Biochemist: The target is a thioredoxin-like fold domain-containing protein from a hydrothermal vent metagenome: MRVNIQLILGKQTTQSQATQNIWQSTCDDMALSLQVASTENEDGQLLVETLALRTLPALVVDSRVIAVGHPDKISATKILQSLKEKN

The starting binder is a nanobody: QVQLVETGGGLVQAGGSLRLSCAASGRTEGIAVMAWFRQAPGTEREFVALIHYGGDTKYADSVKGRFVISRDNDKNMAYLQMNSLKSEDTAIYYCGALQELRDPRTGKLTITIYWGQGTQVTVSS

Here is the predicted structure of the unmutated complex.
């Protein structure tokens, strides 16, 4: 399975960094690439507007919002495993 | 490998109109979104408007009803018609493009964002 996985963050905080670490670790465990963007720059702002994101952080796969908020490692793993099963 | 070039900026009186153009060149396949952002001195760059390949648009609240974004997909052009200009609209306007390319062999989607150099709009009172 080959998908584009993006994590879009709001302002950089300790919580947003922890969420990024969880998604990055989960992607690493499953040999998936993760792209990260933040609304603190124009790229992240364009992504938020393009995808009409209302809640951040958001995990976006192939331009679809798959998860929002701050999942723990177990939840993140289940979410990404669900994507691999559909492939 | 997409270049964006903005044109049409200039000096205009408040209440006047201006039309900005953005030309995309290079490997322009898959440009799903074209957009305008702006930046006034001492501020962060802010969203103005975007238009999807299919024609759907979105506007910042501050420009709704005054600005109209459009695009010509065949020419890879985007336009921003700016009407009823205010001094608060004075800024450098930047064109942005979001490119989505899917590898037909692997199915991998790559998203790349490009920005132009900007064009100055100055609204005098």
């Amino acid at each position: 399975m080959r998908v584009n996985i993006q994590l879009i963050l709001g302002k950089q905080t300790t919580q947003s960094q922890a969420t990024q670490n969880i998604w990055q670790s989960t992607c690493d465990d499953m040999a998936l690439s993760l792209q990260v963007a933040s609304t603190e720059n124009e790229d992240g702002q364009l992504l938020v507007e393009t995808l009409a994101l209302r809640t951040l952080p958001a995990l976006v796969v192939d331009s679809r919002v798959i998860a929002v908020g701050h999942p723990d490692k177990i939840s993140a793993t289940k979410i990404l495993q669900s994507l691999k099963e559909k492939n | 490998q997409v270049q964006l070039v903005e044109t049409g900026g200039g000096l205009v009186q408040a209440g006047g109109s201006l039309r900005l153009s953005c030309a995309a060149s290079g490997r322009t396949e898959g440009i799903a979104v074209m957009a305008w952002f702006r930046q006034a001195p001492g501020t962060e760059r802010e969203f103005v408007a975007l238009i999807h390949y299919g024609g759907d648009t979105k506007y910042a609240d501050s420009v709704k009803g005054r600005f109209v974004i459009s695009r010509d997909n065949d020419k890879n052009m985007a336009y921003l018609q700016m009407n009823s200009l205010k001094s608060e609209d004075t800024a450098i306007y930047y064109c942005g493009a979001l490119q989505e390319l899917r590898d037909p062999r692997t199915g991998k989607l790559t998203i790349t964002i490009y920005w132009g150099q900007g064009t100055q709009v100055t609204v005098s009172s």

Numbering sequentially along each chain, with no antibody scheme, where do they meet?

Structural biologist: Mainly along the target's helical stretch from Glu42 to Glu49. The binder's framework residues Phe37, Arg45, Phe47 and Trp115 lie against it, together with Leu50 and Lys58 of CDR2 and Ile113 of CDR3. The binder's Leu109 and Ile111, also in CDR3, reach a loop at target Asn4. All structures and binding effects here are computed estimates, untested by experiment.

Biochemist: If the starting binder acquires K108Q in CDR3, which way would binding move?

Structural biologist: Upward, the prediction says. Lys108 only grazes target Arg2, whereas glutamine hydrogen-bonds to the backbone of target Val3. A neutral amide probably suits a spot beside arginine better than another positive charge. This becomes the best design so far.

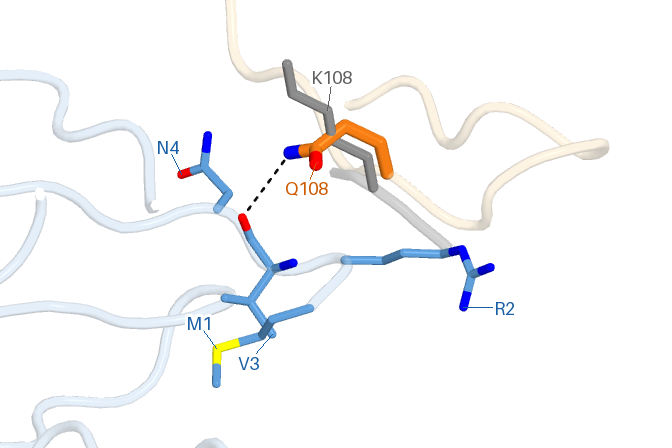
K108Q near target Arg2, Val3 and Asn4, with the old side chain gray, the new one orange and target residues blue. Each close-up shows one of several predicted models, with close polar atoms joined by dashes; the description keeps to bonds found in a majority of the models.

Biochemist: In your opinion, does L50P/H52T/T106E/L109M push affinity up or down?

Structural biologist: Far down, as modelled, with no reliable placement of the binder. Before, its Leu50 touched target Glu49, His52 skimmed target Thr50, and the backbones of Thr106 and Leu109 bonded to target Arg2 and Asn4. Proline might distort the start of CDR2, but no single mutation can be blamed.

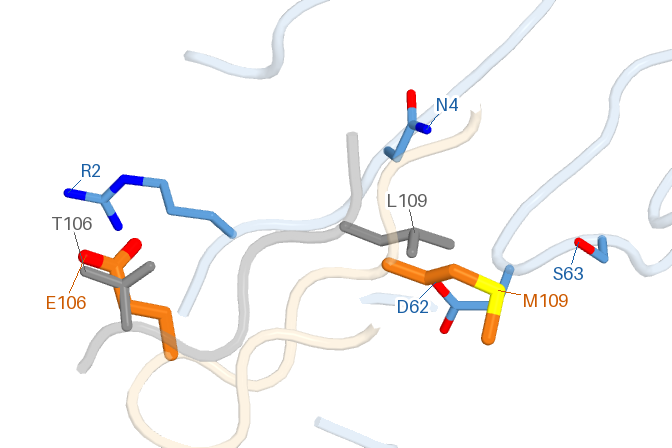
L109M and T106E with target Arg2, Asn4, Asp62 and Ser63.

Biochemist: Does E100M, in CDR3, leave binding better or worse than in the best design so far?

Structural biologist: Worse, by prediction. The binder's Glu100 hydrogen-bonds to target Ser63, which methionine hardly reaches. Its Gln108 also loses the bond to target Val3. Binder Leu98 gains contact with target Thr50, but that apparently cannot replace the polar links.

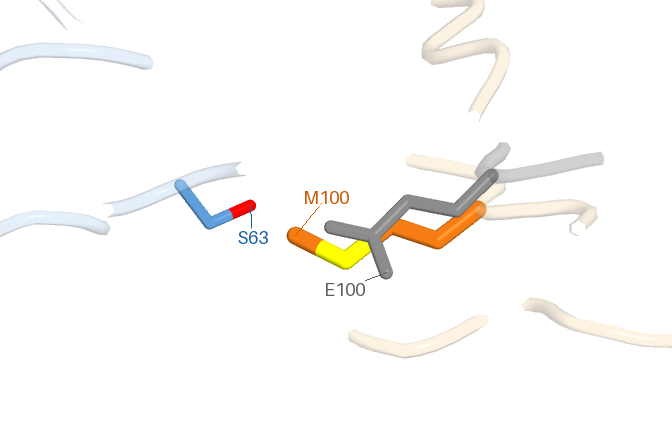
E100M beside target Ser63.

Biochemist: Does Q108W cost us anything?

Structural biologist: Yes, predicted binding falls. Tryptophan trades glutamine's backbone hydrogen bond for packing against target Val3, Val61 and Asn87. Binder Leu98 again reaches target Thr50, but Leu109 and Ile111 stop packing against target Asn4. The large ring seems to win its contacts at its neighbors' expense, so Gln108 stays.

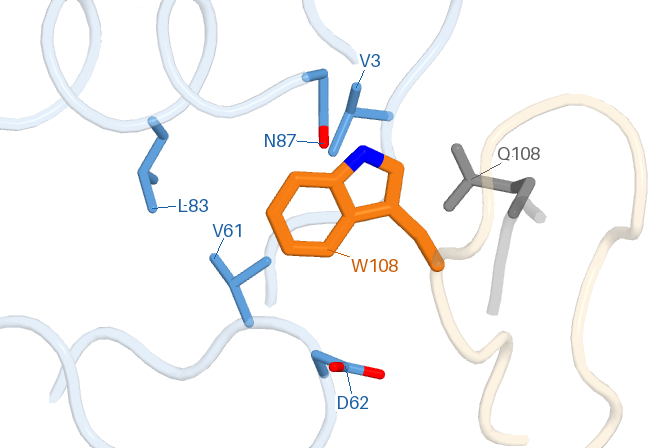
Q108W, with the old binder laid onto the new pose, near target Val3, Val61 and Asn87.

Biochemist: Suppose the best design so far takes on L98Y in CDR3. Where does binding go?

Structural biologist: Upward, in the model. Leu98 only brushes the target helix. Tyrosine rests against target Leu47 and Thr50 and hydrogen-bonds to target Ser63, so its ring probably fills spare room while its hydroxyl finds a partner. The binder's Val33 and Thr106 also settle against target Thr50 and Arg2, though its Arg45 loses a salt bridge to target Glu42. Tyr98 is carried forward with Gln108.

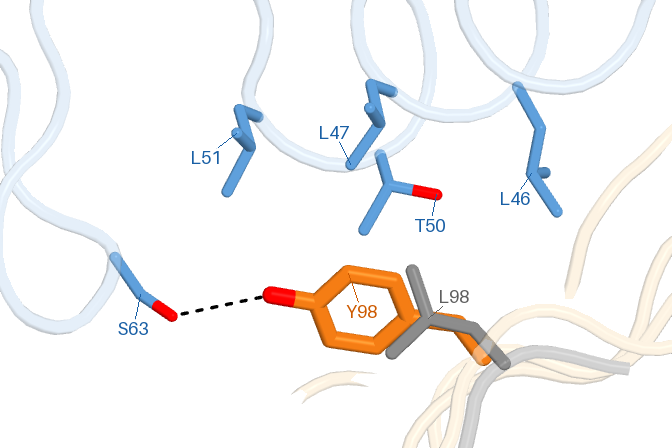
L98Y with target Leu46, Leu47, Thr50 and Ser63.

Biochemist: What's your view of I111A: affinity up or down?

Structural biologist: Down, as computed. Alanine is too short to keep isoleucine's packing against target Asn4. The binder also loses the hydrogen bonds from Gln108 to target Val3 and from Leu109 to target Asn4, suggesting that Ile111 steadies this part of CDR3 in the present design.

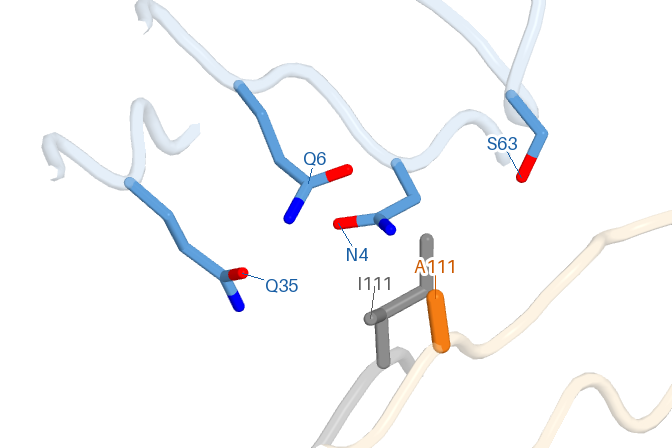
I111A near target Asn4, Gln6 and Gln35.

Biochemist: Tell me whether L109A makes for better or worse binding.

Structural biologist: Far worse, the prediction says. Leu109 lies against target Asn4 and Asp62 and bonds to Asn4 through its backbone. Alanine keeps only a faint touch, and the binder's Thr106 and Gln108 lose their contacts too, although its Arg45 salt bridge returns. The leucine side chain probably helps hold the backbone where it can bond.

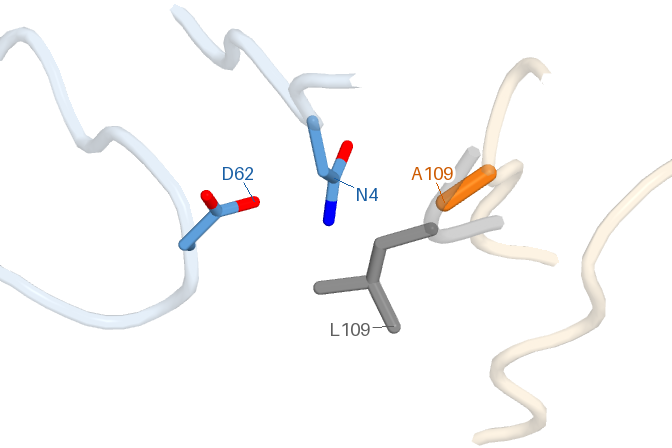
L109A with target Asn4 and Asp62.

Biochemist: Is there a price for I111K?

Structural biologist: Yes, a large predicted loss. Lysine keeps the contact with target Asn4 and adds hydrogen bonds to target Gln6 and Ser63. But binder Tyr98 loses its own bond to Ser63, and binder Val33 and Thr106 loosen. Lysine may compete with the tyrosine, and neutral partners may poorly repay the cost of burying a charge.

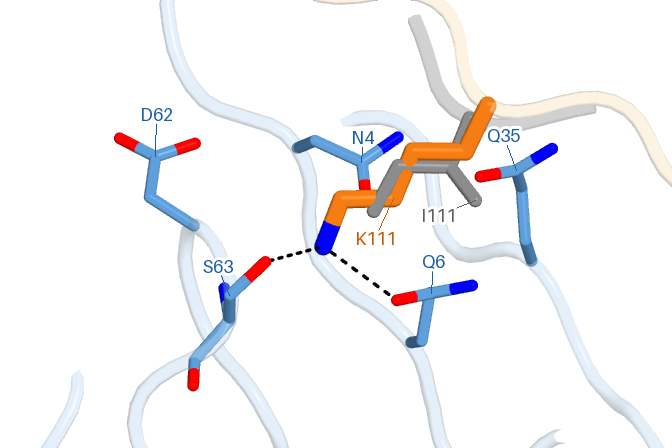
I111K with target Asn4, Gln6 and Ser63.

Biochemist: If the binder acquires K58L/Y98R/T106D/I113V, which direction would binding take?

Structural biologist: Steeply downward, by prediction. Leu58 cannot make lysine's salt bridge to target Glu49. Arg98 touches target Leu47, Thr50 and Leu51 and hydrogen-bonds to Thr50, but gives up target Ser63. Binder Asp106 adds a backbone bond to target Arg2, and Val113 keeps isoleucine's partners. Placing a charge among leucines may be costly, though this trial cannot isolate that.

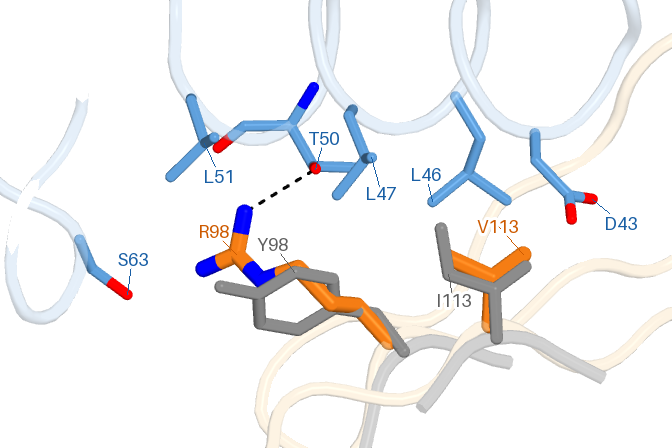
Y98R and I113V with target Asp43, Leu46, Leu47, Thr50 and Leu51.

Biochemist: Would you expect L50Y, in CDR2, to raise or lower affinity?

Structural biologist: The model lowers it sharply. Tyrosine lies against target Glu49 just as leucine does, and binder Arg45 even regains its salt bridge to target Glu42. The contacts don't explain this loss. Leu50 stays.

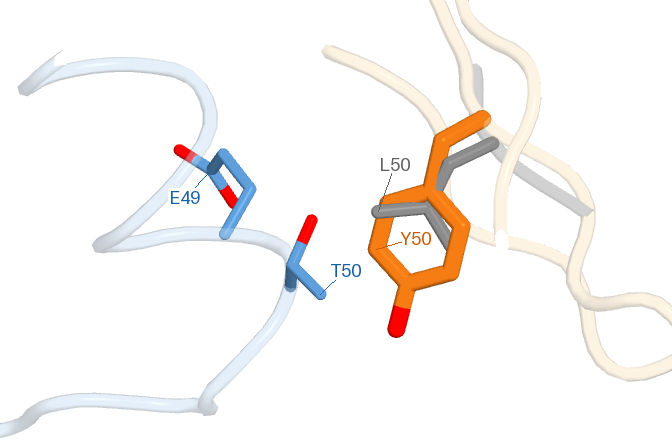
L50Y beside target Glu49 and Thr50.

Biochemist: Does Y98N leave us better or worse off?

Structural biologist: Much worse in predicted binding. Asparagine scarcely reaches target Leu47 and Thr50 and makes no bond to target Ser63. The backbone bond from binder Leu109 to target Asn4 goes as well. Polarity alone seems insufficient here without the ring's reach and surface.

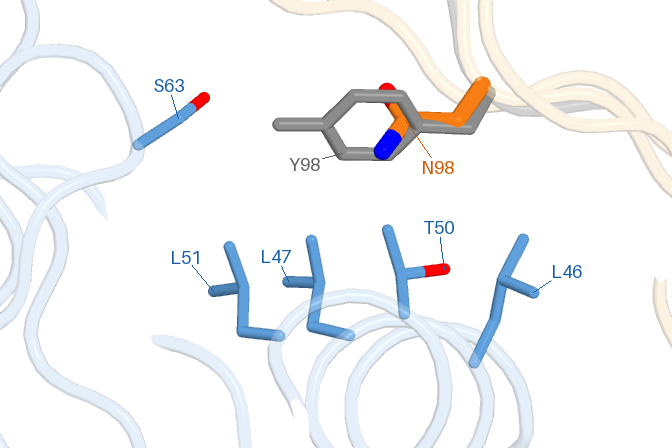
Y98N with target Leu47, Thr50 and Ser63.

Biochemist: Does K58S, in CDR2, cost any binding?

Structural biologist: No, predicted binding roughly holds. The salt bridge to target Glu49 disappears, and serine finds no lasting partner. That ion pair probably contributes little, as is common when water competes for both charges. With no gain, the best design so far keeps Lys58.

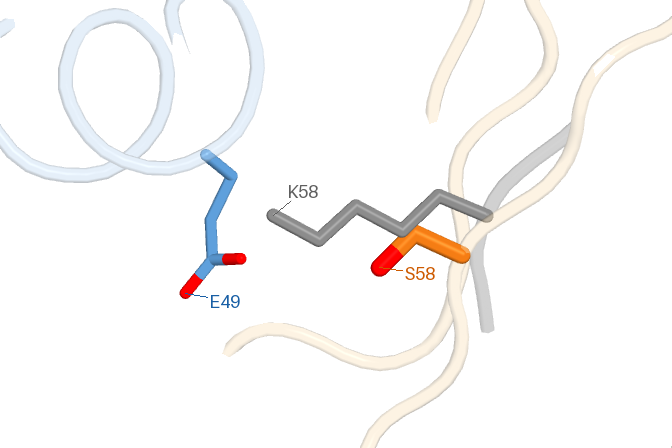
K58S near target Glu49.

Biochemist: Imagine adding Y98M/T106E/L109Y/I111Y, all in CDR3. Which way does binding move?

Structural biologist: Far downward, as modelled. Met98 retains only target Thr50, and Glu106 hardly meets target Arg2. Tyr109 keeps the backbone bond to target Asn4 but no longer packs there. Tyr111 bonds to target Gln35 and Ser63, while binder Tyr98's and Glu100's former bonds to that serine are gone. Losing the ring at 98 may matter, but the mutations can't be separated.

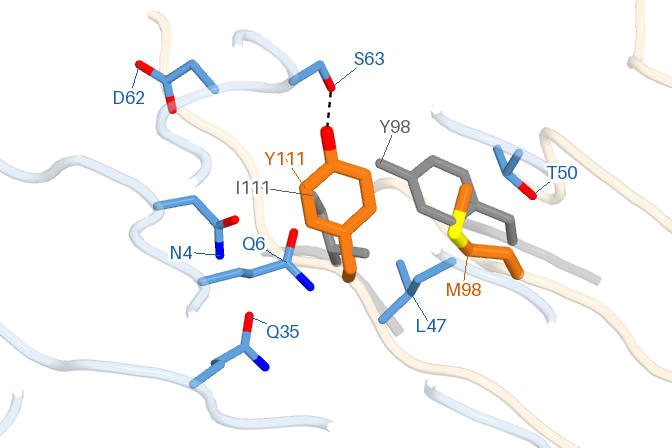
Y98M and I111Y with target Asn4, Gln6, Gln35, Leu47, Thr50 and Ser63.

Biochemist: What about V33Q in CDR1: affinity up or down?

Structural biologist: Down, according to the prediction. Both side chains touch target Thr50, so the contacts offer no clear reason. Perhaps compact, nonpolar valine fits better than an amide that gains no hydrogen bond.

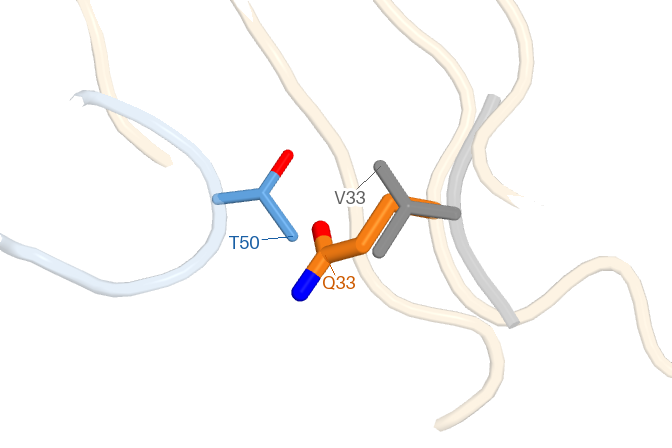
V33Q against target Thr50.

Biochemist: Tell me whether H52R/E100M/T110R/I111A binds better or worse than the best design so far.

Structural biologist: Better, in the model, and the whole set is carried forward. In CDR2, Arg52 bonds to the backbone of target Thr50, which histidine only skimmed. In CDR3, Met100 leaves target Ser63 and lies against target Asn4. Arg110 rests on target Gln35, and the backbone of Ala111 bonds to that same strand residue. Binder Tyr98 switches its hydrogen bond from target Ser63 to Gln6, while binder Thr106 and Leu109 stop packing against target Arg2 and Asp62.

E100M and I111A were each unfavorable alone, so context matters. Methionine may take over the contact with Asn4 that isoleucine vacates, but no mutation can be credited individually.

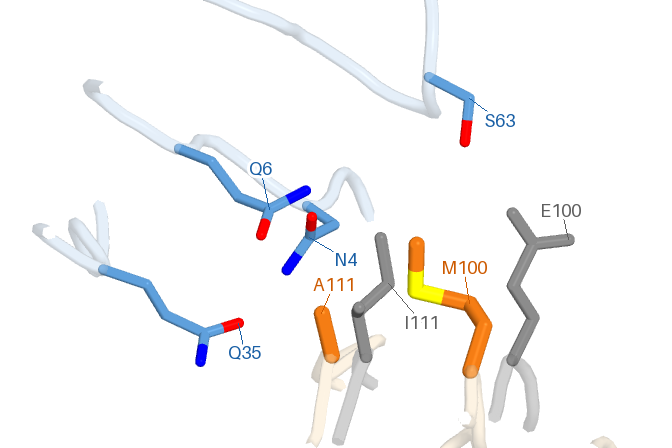
I111A and E100M with target Asn4, Gln6, Gln35 and Ser63.

Biochemist: Do we lose anything with M100Q/G107D/A111T/I113K, all in CDR3?

Structural biologist: Yes, predicted binding drops greatly, and the model finds no dependable arrangement of the complex. Binder Met100 and Ala111 had engaged target Asn4 and Gln35, Gly107 lay near target Arg2, and Ile113 nestled against target Asp43, Leu46 and Leu47. A lysine against those leucines is a plausible culprit, as is replacing a flexible glycine, but neither is isolated.

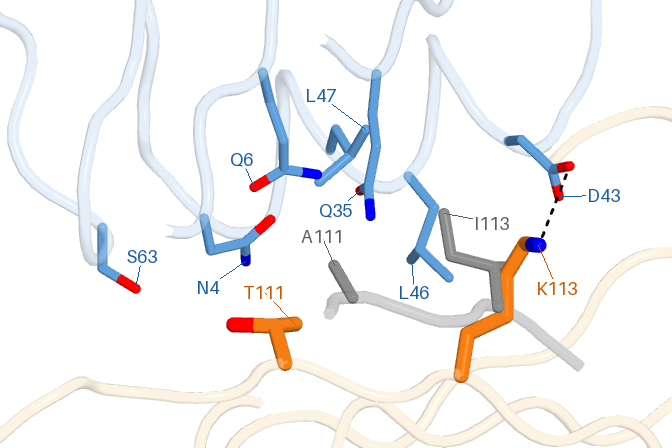
I113K and A111T with target Asn4, Gln35, Asp43, Leu46 and Leu47.

Biochemist: Which design comes out best overall?

Structural biologist: The one carrying H52R/L98Y/E100M/K108Q/T110R/I111A. It is predicted to bind far better than the start, with a confidently modelled interface. Its sequence is: QVQLVETGGGLVQAGGSLRLSCAASGRTEGIAVMAWFRQAPGTEREFVALIRYGGDTKYADSVKGRFVISRDNDKNMAYLQMNSLKSEDTAIYYCGAYQMLRDPRTGQLRATIYWGQGTQVTVSS

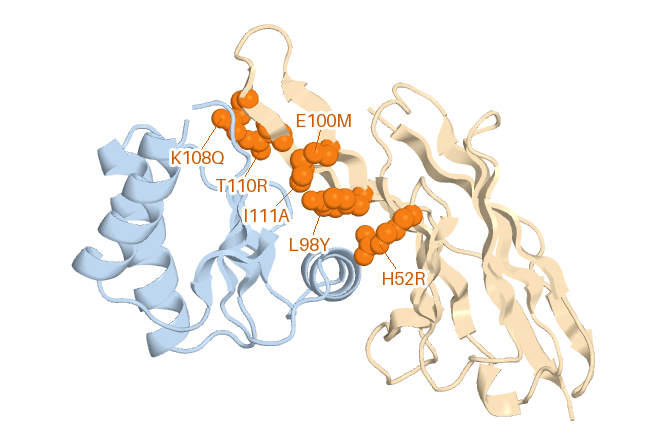
The whole final complex, with the target pale blue, the binder pale orange and side chains that differ from the start as orange spheres.

Biochemist: So what does this target want from a binder?

Structural biologist: The predictions favor nonpolar cover for its helix. Binder Phe37, Ile113 and Trp115 surround target Leu46, although the framework positions were never varied. At binder position 98, they favor tyrosine, whose ring meets target Leu47 and Thr50 while its hydroxyl reaches a polar partner. Valine at 33 and leucine at 50 fare better than the larger replacements tried.

Along the target's Val3, Asn4 and Gln35, they favor hydrogen bonds involving backbone atoms, supported by fitting side chains: binder Gln108, Leu109 and something to pack against Asn4. That can be Ile111, or Met100 when it comes with Ala111, Arg110 and Arg52. The salt bridge from binder Lys58 looks dispensable.

They disfavor small side chains at binder positions 98 and 109, tryptophan at 108, lysine at 111, and the single mutations E100M or I111A. Above all, they warn against new contacts that come at the expense of a neighbor's hold on the target.